# Mutating a minibinder against a DUF7336 domain

The surface covered by the binder was made largely of strands and their connecting loops, with acidic side chains scattered among polar and hydrophobic ones. It belonged to a DUF7336 domain-containing protein from Bacteroidota, and the binder was a 74-residue minibinder with three helices.

Target sequence: MKTVFILHHSYELEEYEETKLIGAYSTREQTELAINRLKDKNGFKYRPDAFEISEYELDQDNWTEGFATMTTIQVKSKNDTWITVQAECLPNNQYQICELYENDLLGEFKHLDIVECEEKENDLFAVKLISKSDTQSRNDER

Starting binder: MSASEREAFRRRNALIDRAYNLIYNAGPPPTRLEERQLERRFRRLVREGERAGLLDDETRRRLERLYERVFGER

Co-folded model of the target and the binder:
Amino acid sequence: MKTVFILHHSYELEEYEETKLIGAYSTREQTELAINRLKDKNGFKYRPDAFEISEYELDQDNWTEGFATMTTIQVKSKNDTWITVQAECLPNNQYQICELYENDLLGEFKHLDIVECEEKENDLFAVKLISKSDTQSRNDER
Amino acid sequence: MSASEREAFRRRNALIDRAYNLIYNAGPPPTRLEERQLERRFRRLVREGERAGLLDDETRRRLERLYERVFGER
């Protein structure tokens, strides 16, 4: 399997993080040689621990799903009060509940359930169960 | 709820939205570098919220819960 080594140099200012892509290298040794060439230059020499080498497999997808849009929805608690949770927007007015609460706080709708919402005064309220999380997803990966 | 209270509620929820968007659009970091960078970005976001006066007890707990889920020991 072929790999590539990507070199970055990053630093953090109070409200900013800046990351420079230095280069892509065929071997770790070439990447380390690049660090040696650069570590004493202005802008790098006072932050020598900010060089980072990342190894990637060529021709491997590291991200296979498109953009996620998160929003706030309201769900009923066990006490029939509305609580605020985060959900992923899905097509067709559907939302997957992403925020994890202790099971004894949530009512009918739980983490990873897919619900339909009704909009009232610019807020979204879960009103209908579309899909219950199943036992396959009980091994929730995060 | 007063208009001022509704605005504060919306601002706190927007902070939570930003934290979730950050995590969900990053996906699982493929390298240790990307994981550290994601964690730094999350911590910066929380510091922004704190400086803006947005970290009431509930907002803090929600952010801490997300942080532990993503960056805590599995």

All structures and binding effects described here are predictions from a model, and none was measured in an experiment. Each design added a mutation to the running best and was compared with it.

## N to I at position 13

Binder N13, in the first helix, only grazed target T72, T84 and Q86. With isoleucine there, computed binding fell sharply, and the starting binder remained the running best. No reliable bound pose emerged. A branched hydrophobic group may have suited these polar neighbours poorly, but such light contacts did not explain so large a loss.

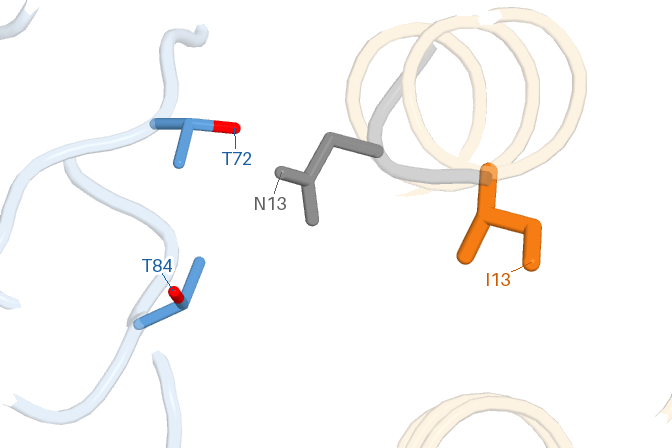
N to I at position 13 near target T72 and T84, with the variant laid onto the earlier pose, the old side chain gray, the new one orange and target residues blue. Dashes in these pictures mark polar contacts in a single prediction; the text goes by what most predictions agree on, which may be fewer bonds.

## L to F at position 33

In the second helix, binder L33 rested against target E52. Phenylalanine brought a predicted gain, and this design became the running best. The ring kept E52 and also reached target H8 and T19, while binder R40 gained a hydrogen bond to target S10. The larger, flatter side chain probably covered more of the strand surface.

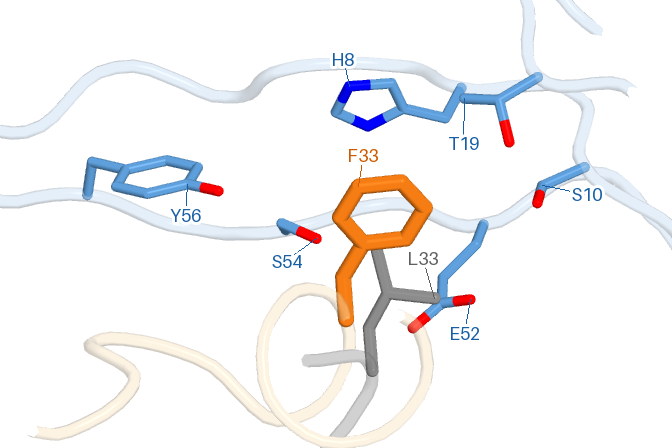
L to F at position 33, with target H8, S10, T19 and E52.

## Y to Q at position 24

Binder Y24, in the loop after the first helix, lay against target M70 and C98. The glutamine design ranked worse and was dropped. Q24 retained M70 but lost C98, as did binder Y20. Sulfur-containing side chains pair well with aromatic rings, and a slim polar amide was probably a poor substitute.

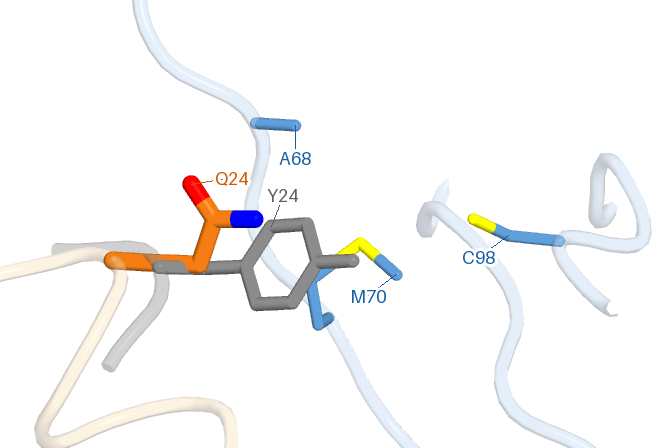
Y to Q at position 24, with target A68, M70 and C98.

## A to N at position 26

In the same loop, binder A26 made only glancing contact with target W63. Asparagine left predicted affinity essentially unchanged and was not kept. N26 settled against W63, but binder Y20 lost contact with target C98 and E99, so gains and losses may have cancelled.

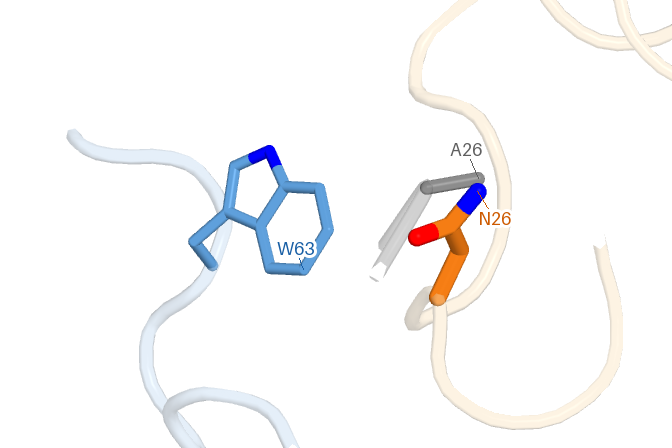
A to N at position 26 beside target W63, with the old binder laid onto the new pose.

## A to K at position 26

The same alanine, at the fringe of target W63, was next replaced with lysine. The modelled interface improved, and K26 joined F33 in the running best. The lysine lay along target E65, F67 and A68 and formed a salt bridge with target E88. Its length and positive charge, both absent from asparagine, likely suited this acidic patch, even though binder D17 lost hydrogen bonds to target T72 and Q86.

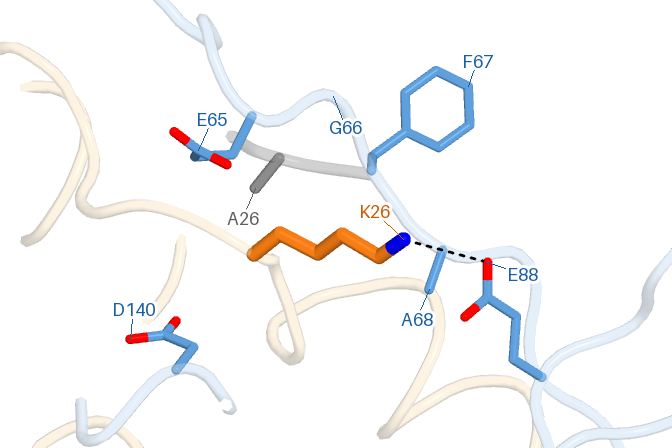
A to K at position 26 among target E65, F67, A68 and E88, with the old binder laid onto the new pose.

## F to L at position 33

Binder F33 now covered target H8, S10 and E52. When it reverted to leucine, computed binding went down, so phenylalanine stayed. L33 touched target E52 and S54 but not H8 or S10, which suggested that the ring's reach still mattered with K26 present.

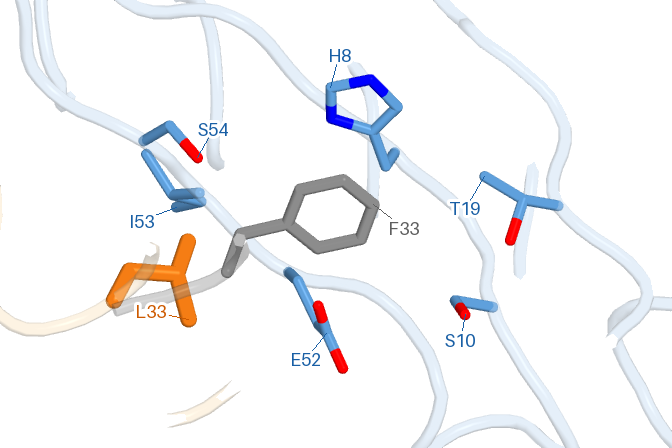
F to L at position 33, with target H8, S10, E52 and S54.

## E to D at position 73

Binder E73, near the C terminus, had no lasting contact with the target. The aspartate design ranked about level with the running best and was set aside. D73 found no steady partner either, and shortening a side chain there while keeping its charge apparently mattered little.

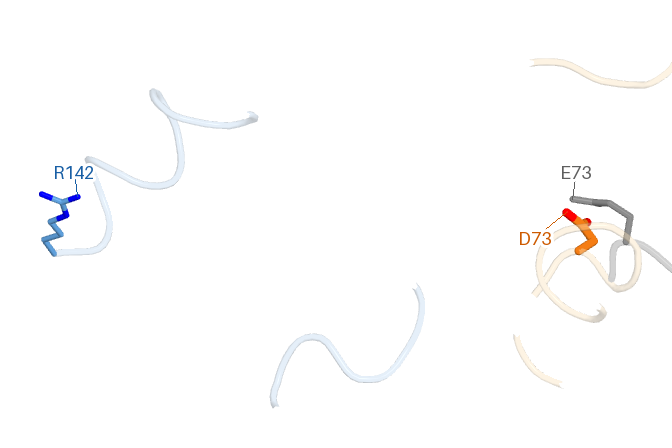
E to D at position 73, with target R142.

## D to N at position 17

On the first helix, binder D17 touched target T71 and hydrogen-bonded to the backbone of target T72. Predicted affinity was higher with asparagine, which entered the running best alongside K26 and F33. N17 hydrogen-bonded to target Q86 and the backbone of target M70, and binder R62 gained a salt bridge with target E99. An amide can donate as well as accept hydrogen bonds, which probably suited these partners. Removing a negative charge may also have helped against an acidic target.

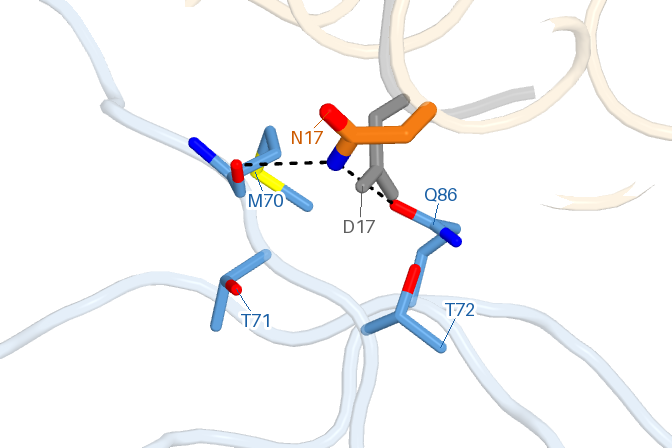
D to N at position 17, with target M70, T71, T72 and Q86.

## Y to K at position 24

Lysine took the place of binder Y24, the ring lying on target M70 and C98. The result was a large predicted loss, and tyrosine was retained. K24 left both residues for target A68, with which it made a backbone-to-backbone hydrogen bond. Like glutamine, it seemed unable to replace the ring's broad contact, and its charge was likely a poor match for this hydrophobic patch.

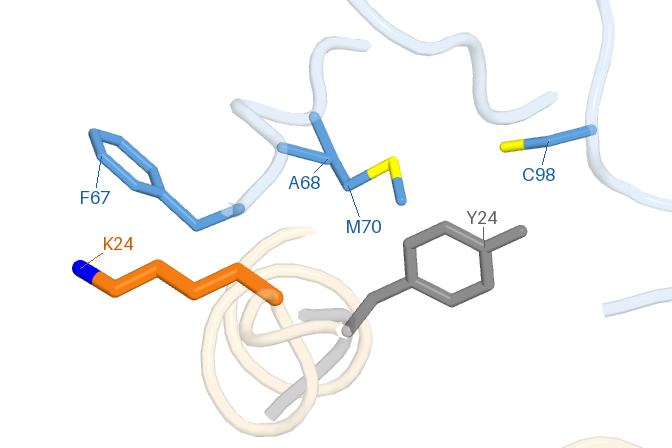
Y to K at position 24, with target A68, M70 and C98.

## P to Q at position 30

Binder P30, in the loop leading to the second helix, sat against target Y56 and N62. With glutamine the modelled interface deteriorated, so the mutation was discarded. Q30 gained a hydrogen bond to the backbone of N62 but lost Y56. Further back, binder Y24, N25 and K26 lost target C98, W63 and E65, respectively. Proline restricts the backbone and may have held the whole loop in place.

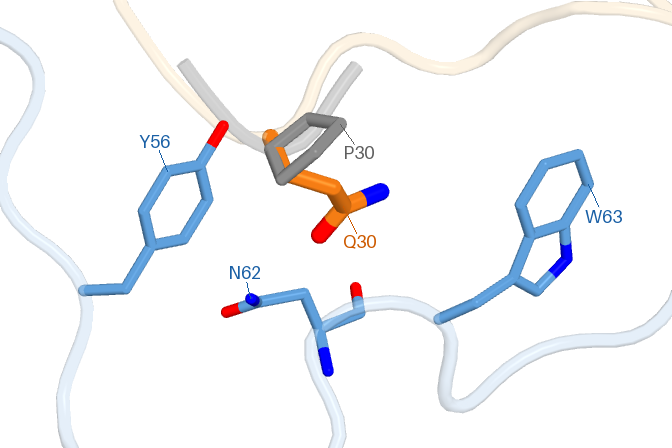
P to Q at position 30, with target Y56, N62 and W63.

## T to Q at position 31

Next in the loop, binder T31 nestled against target S54 and Y56. Glutamine ranked far worse, leaving the running best as it was. Q31 kept S54 and hydrogen-bonded to the backbone of target E55, but lost Y56, while binder K26 lost its contacts with target E65, F67 and E88. The longer side chain may have displaced a loop that compact threonine allowed to sit close.

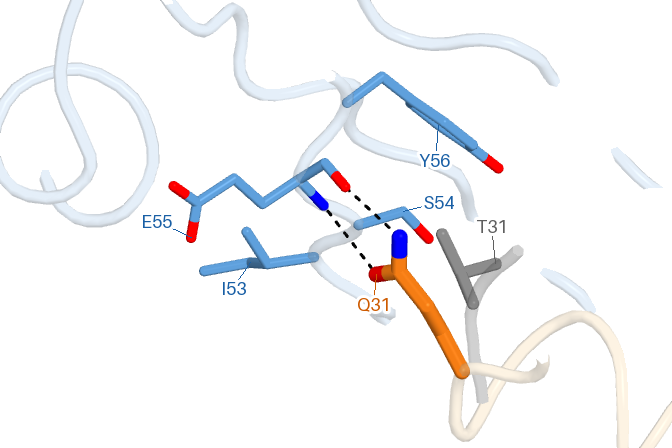
T to Q at position 31, with target S54, E55 and Y56.

## E to A at position 34

Binder E34, in the second helix, hydrogen-bonded to target Y56. Trimming it to alanine made no appreciable difference to computed binding, and glutamate was left in place. A34 had no stable target contact, so the hydrogen bond seemed to contribute little, perhaps because water could satisfy the same groups.

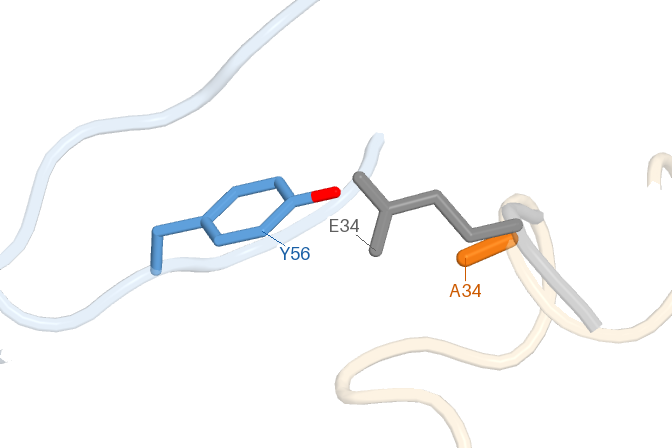
E to A at position 34, with target Y56.

## P to N at position 30

Binder P30, against target Y56 and N62, was this time changed to asparagine. Predicted affinity was lower, and proline stayed. Like glutamine, N30 bonded to the backbone of N62 and lost Y56, and the same contacts of binder Y24, N25 and K26 disappeared. With amides of different length behaving alike, the likely cause was the missing proline, with its rigidity and its fit against Y56.

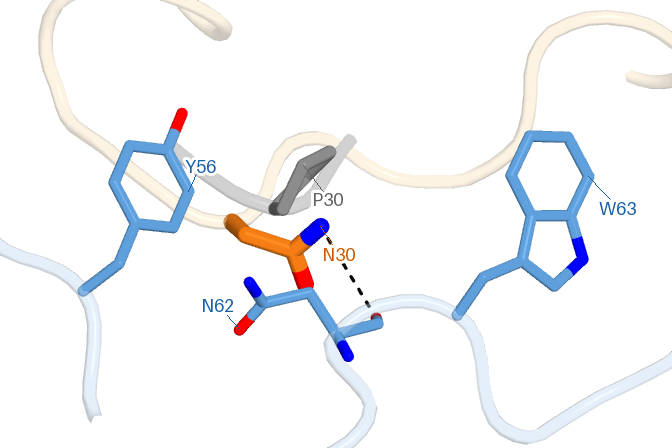
P to N at position 30, with target Y56, N62 and W63.

## Y to L at position 24

Leucine was substituted for binder Y24, which spanned target M70 and C98. Computed binding dropped steeply, and the design was not carried forward. L24 merely brushed target A68, C98 and L100, and binder N17 lost its bond to the M70 backbone. Together with the glutamine and lysine designs, this suggested that the site needed tyrosine's size and shape, with hydrophobicity alone insufficient.

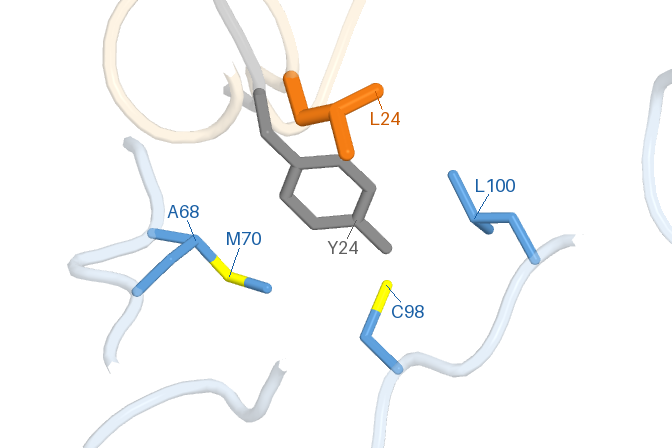
Y to L at position 24, with target A68, M70, C98 and L100.

## Y to W at position 20

From the first helix, binder Y20 pressed against target M70, Q86 and E99. Tryptophan caused a large predicted loss and was rejected. W20 kept M70 and Q86 but not E99. Binder N17 also lost its bond to the M70 backbone, and binder Y24 lost target C98. The bulkier ring probably fitted poorly and disturbed its neighbours.

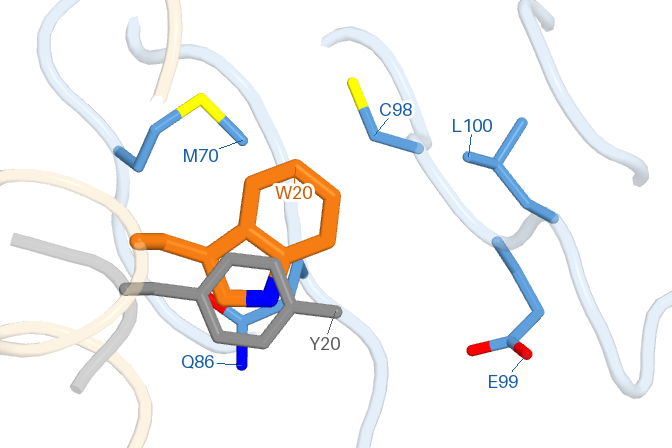
Y to W at position 20, with target M70, Q86, C98 and E99.

## F to L at position 33, with N17 present

Binder F33, on target H8, S10 and E52, was again reverted to leucine. The design ranked worse, so the running best kept its ring. L33 held only H8, and binder Q37 lost a hydrogen bond to target S10. In every background tried, leucine appeared too small to cover this patch as fully.

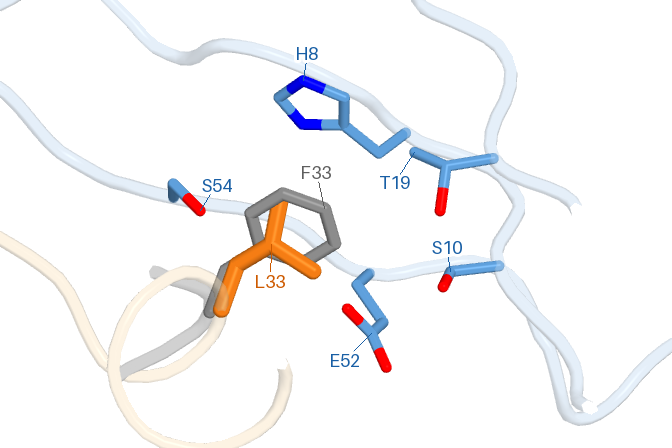
F to L at position 33, with target H8, S10, T19 and E52.

## Y to R at position 20

Arginine replaced binder Y20, whose ring touched target M70, Q86 and E99. Predicted affinity was far lower, and tyrosine remained. The model could not place this binder with confidence, so there were no new contacts to interpret. Taken with the tryptophan design, the loss suggested that tyrosine's particular fit mattered more than a possible charge pairing with E99.

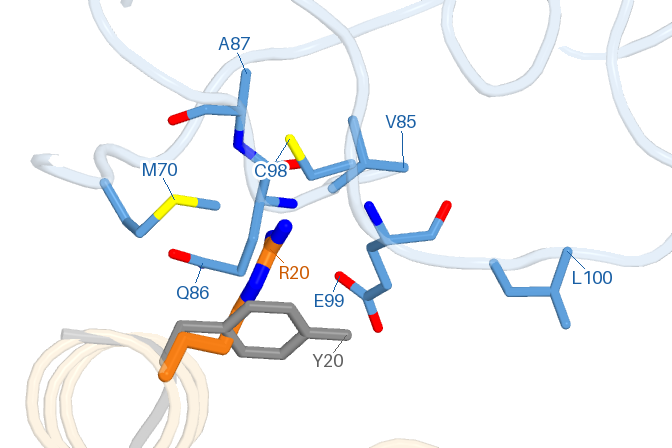
Y to R at position 20 near target M70, Q86 and E99, with the variant laid onto the earlier pose.

## The best design

The best design carried D to N at position 17, A to K at position 26 and L to F at position 33. It ranked far better than the starting binder, and its interface was predicted with confidence.

Final binder: MSASEREAFRRRNALINRAYNLIYNKGPPPTRFEERQLERRFRRLVREGERAGLLDDETRRRLERLYERVFGER

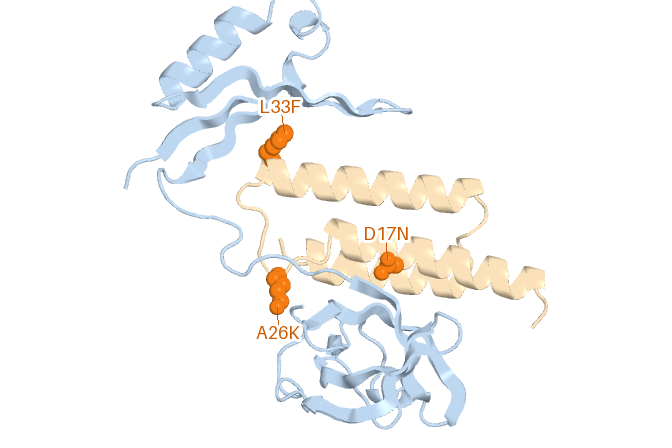
The whole final complex, with the target pale blue, the binder pale orange and the side chains that differ from the start as orange spheres.

## What this target wants from a binder

The predictions favored tyrosines at binder positions 20 and 24, covering target M70 and its neighbours Q86, C98 and E99. Beside them, position 17 did better with a neutral amide that bonded to target Q86 and the M70 backbone. Position 26 favored a long, positive side chain reaching target E88, and position 33 an aromatic ring over target H8, S10 and E52. Between those sites, rigid P30 and compact T31 kept the binder's loop against target Y56.

The models argued against isoleucine at binder position 13, tryptophan or arginine at 20, non-aromatic residues at 24, amides at 30 or 31, and leucine at 33. Positions 34 and 73 tolerated the mutations tried. Above all, the predictions favored preserving close packing, since a new hydrogen bond repeatedly failed to make up for its loss.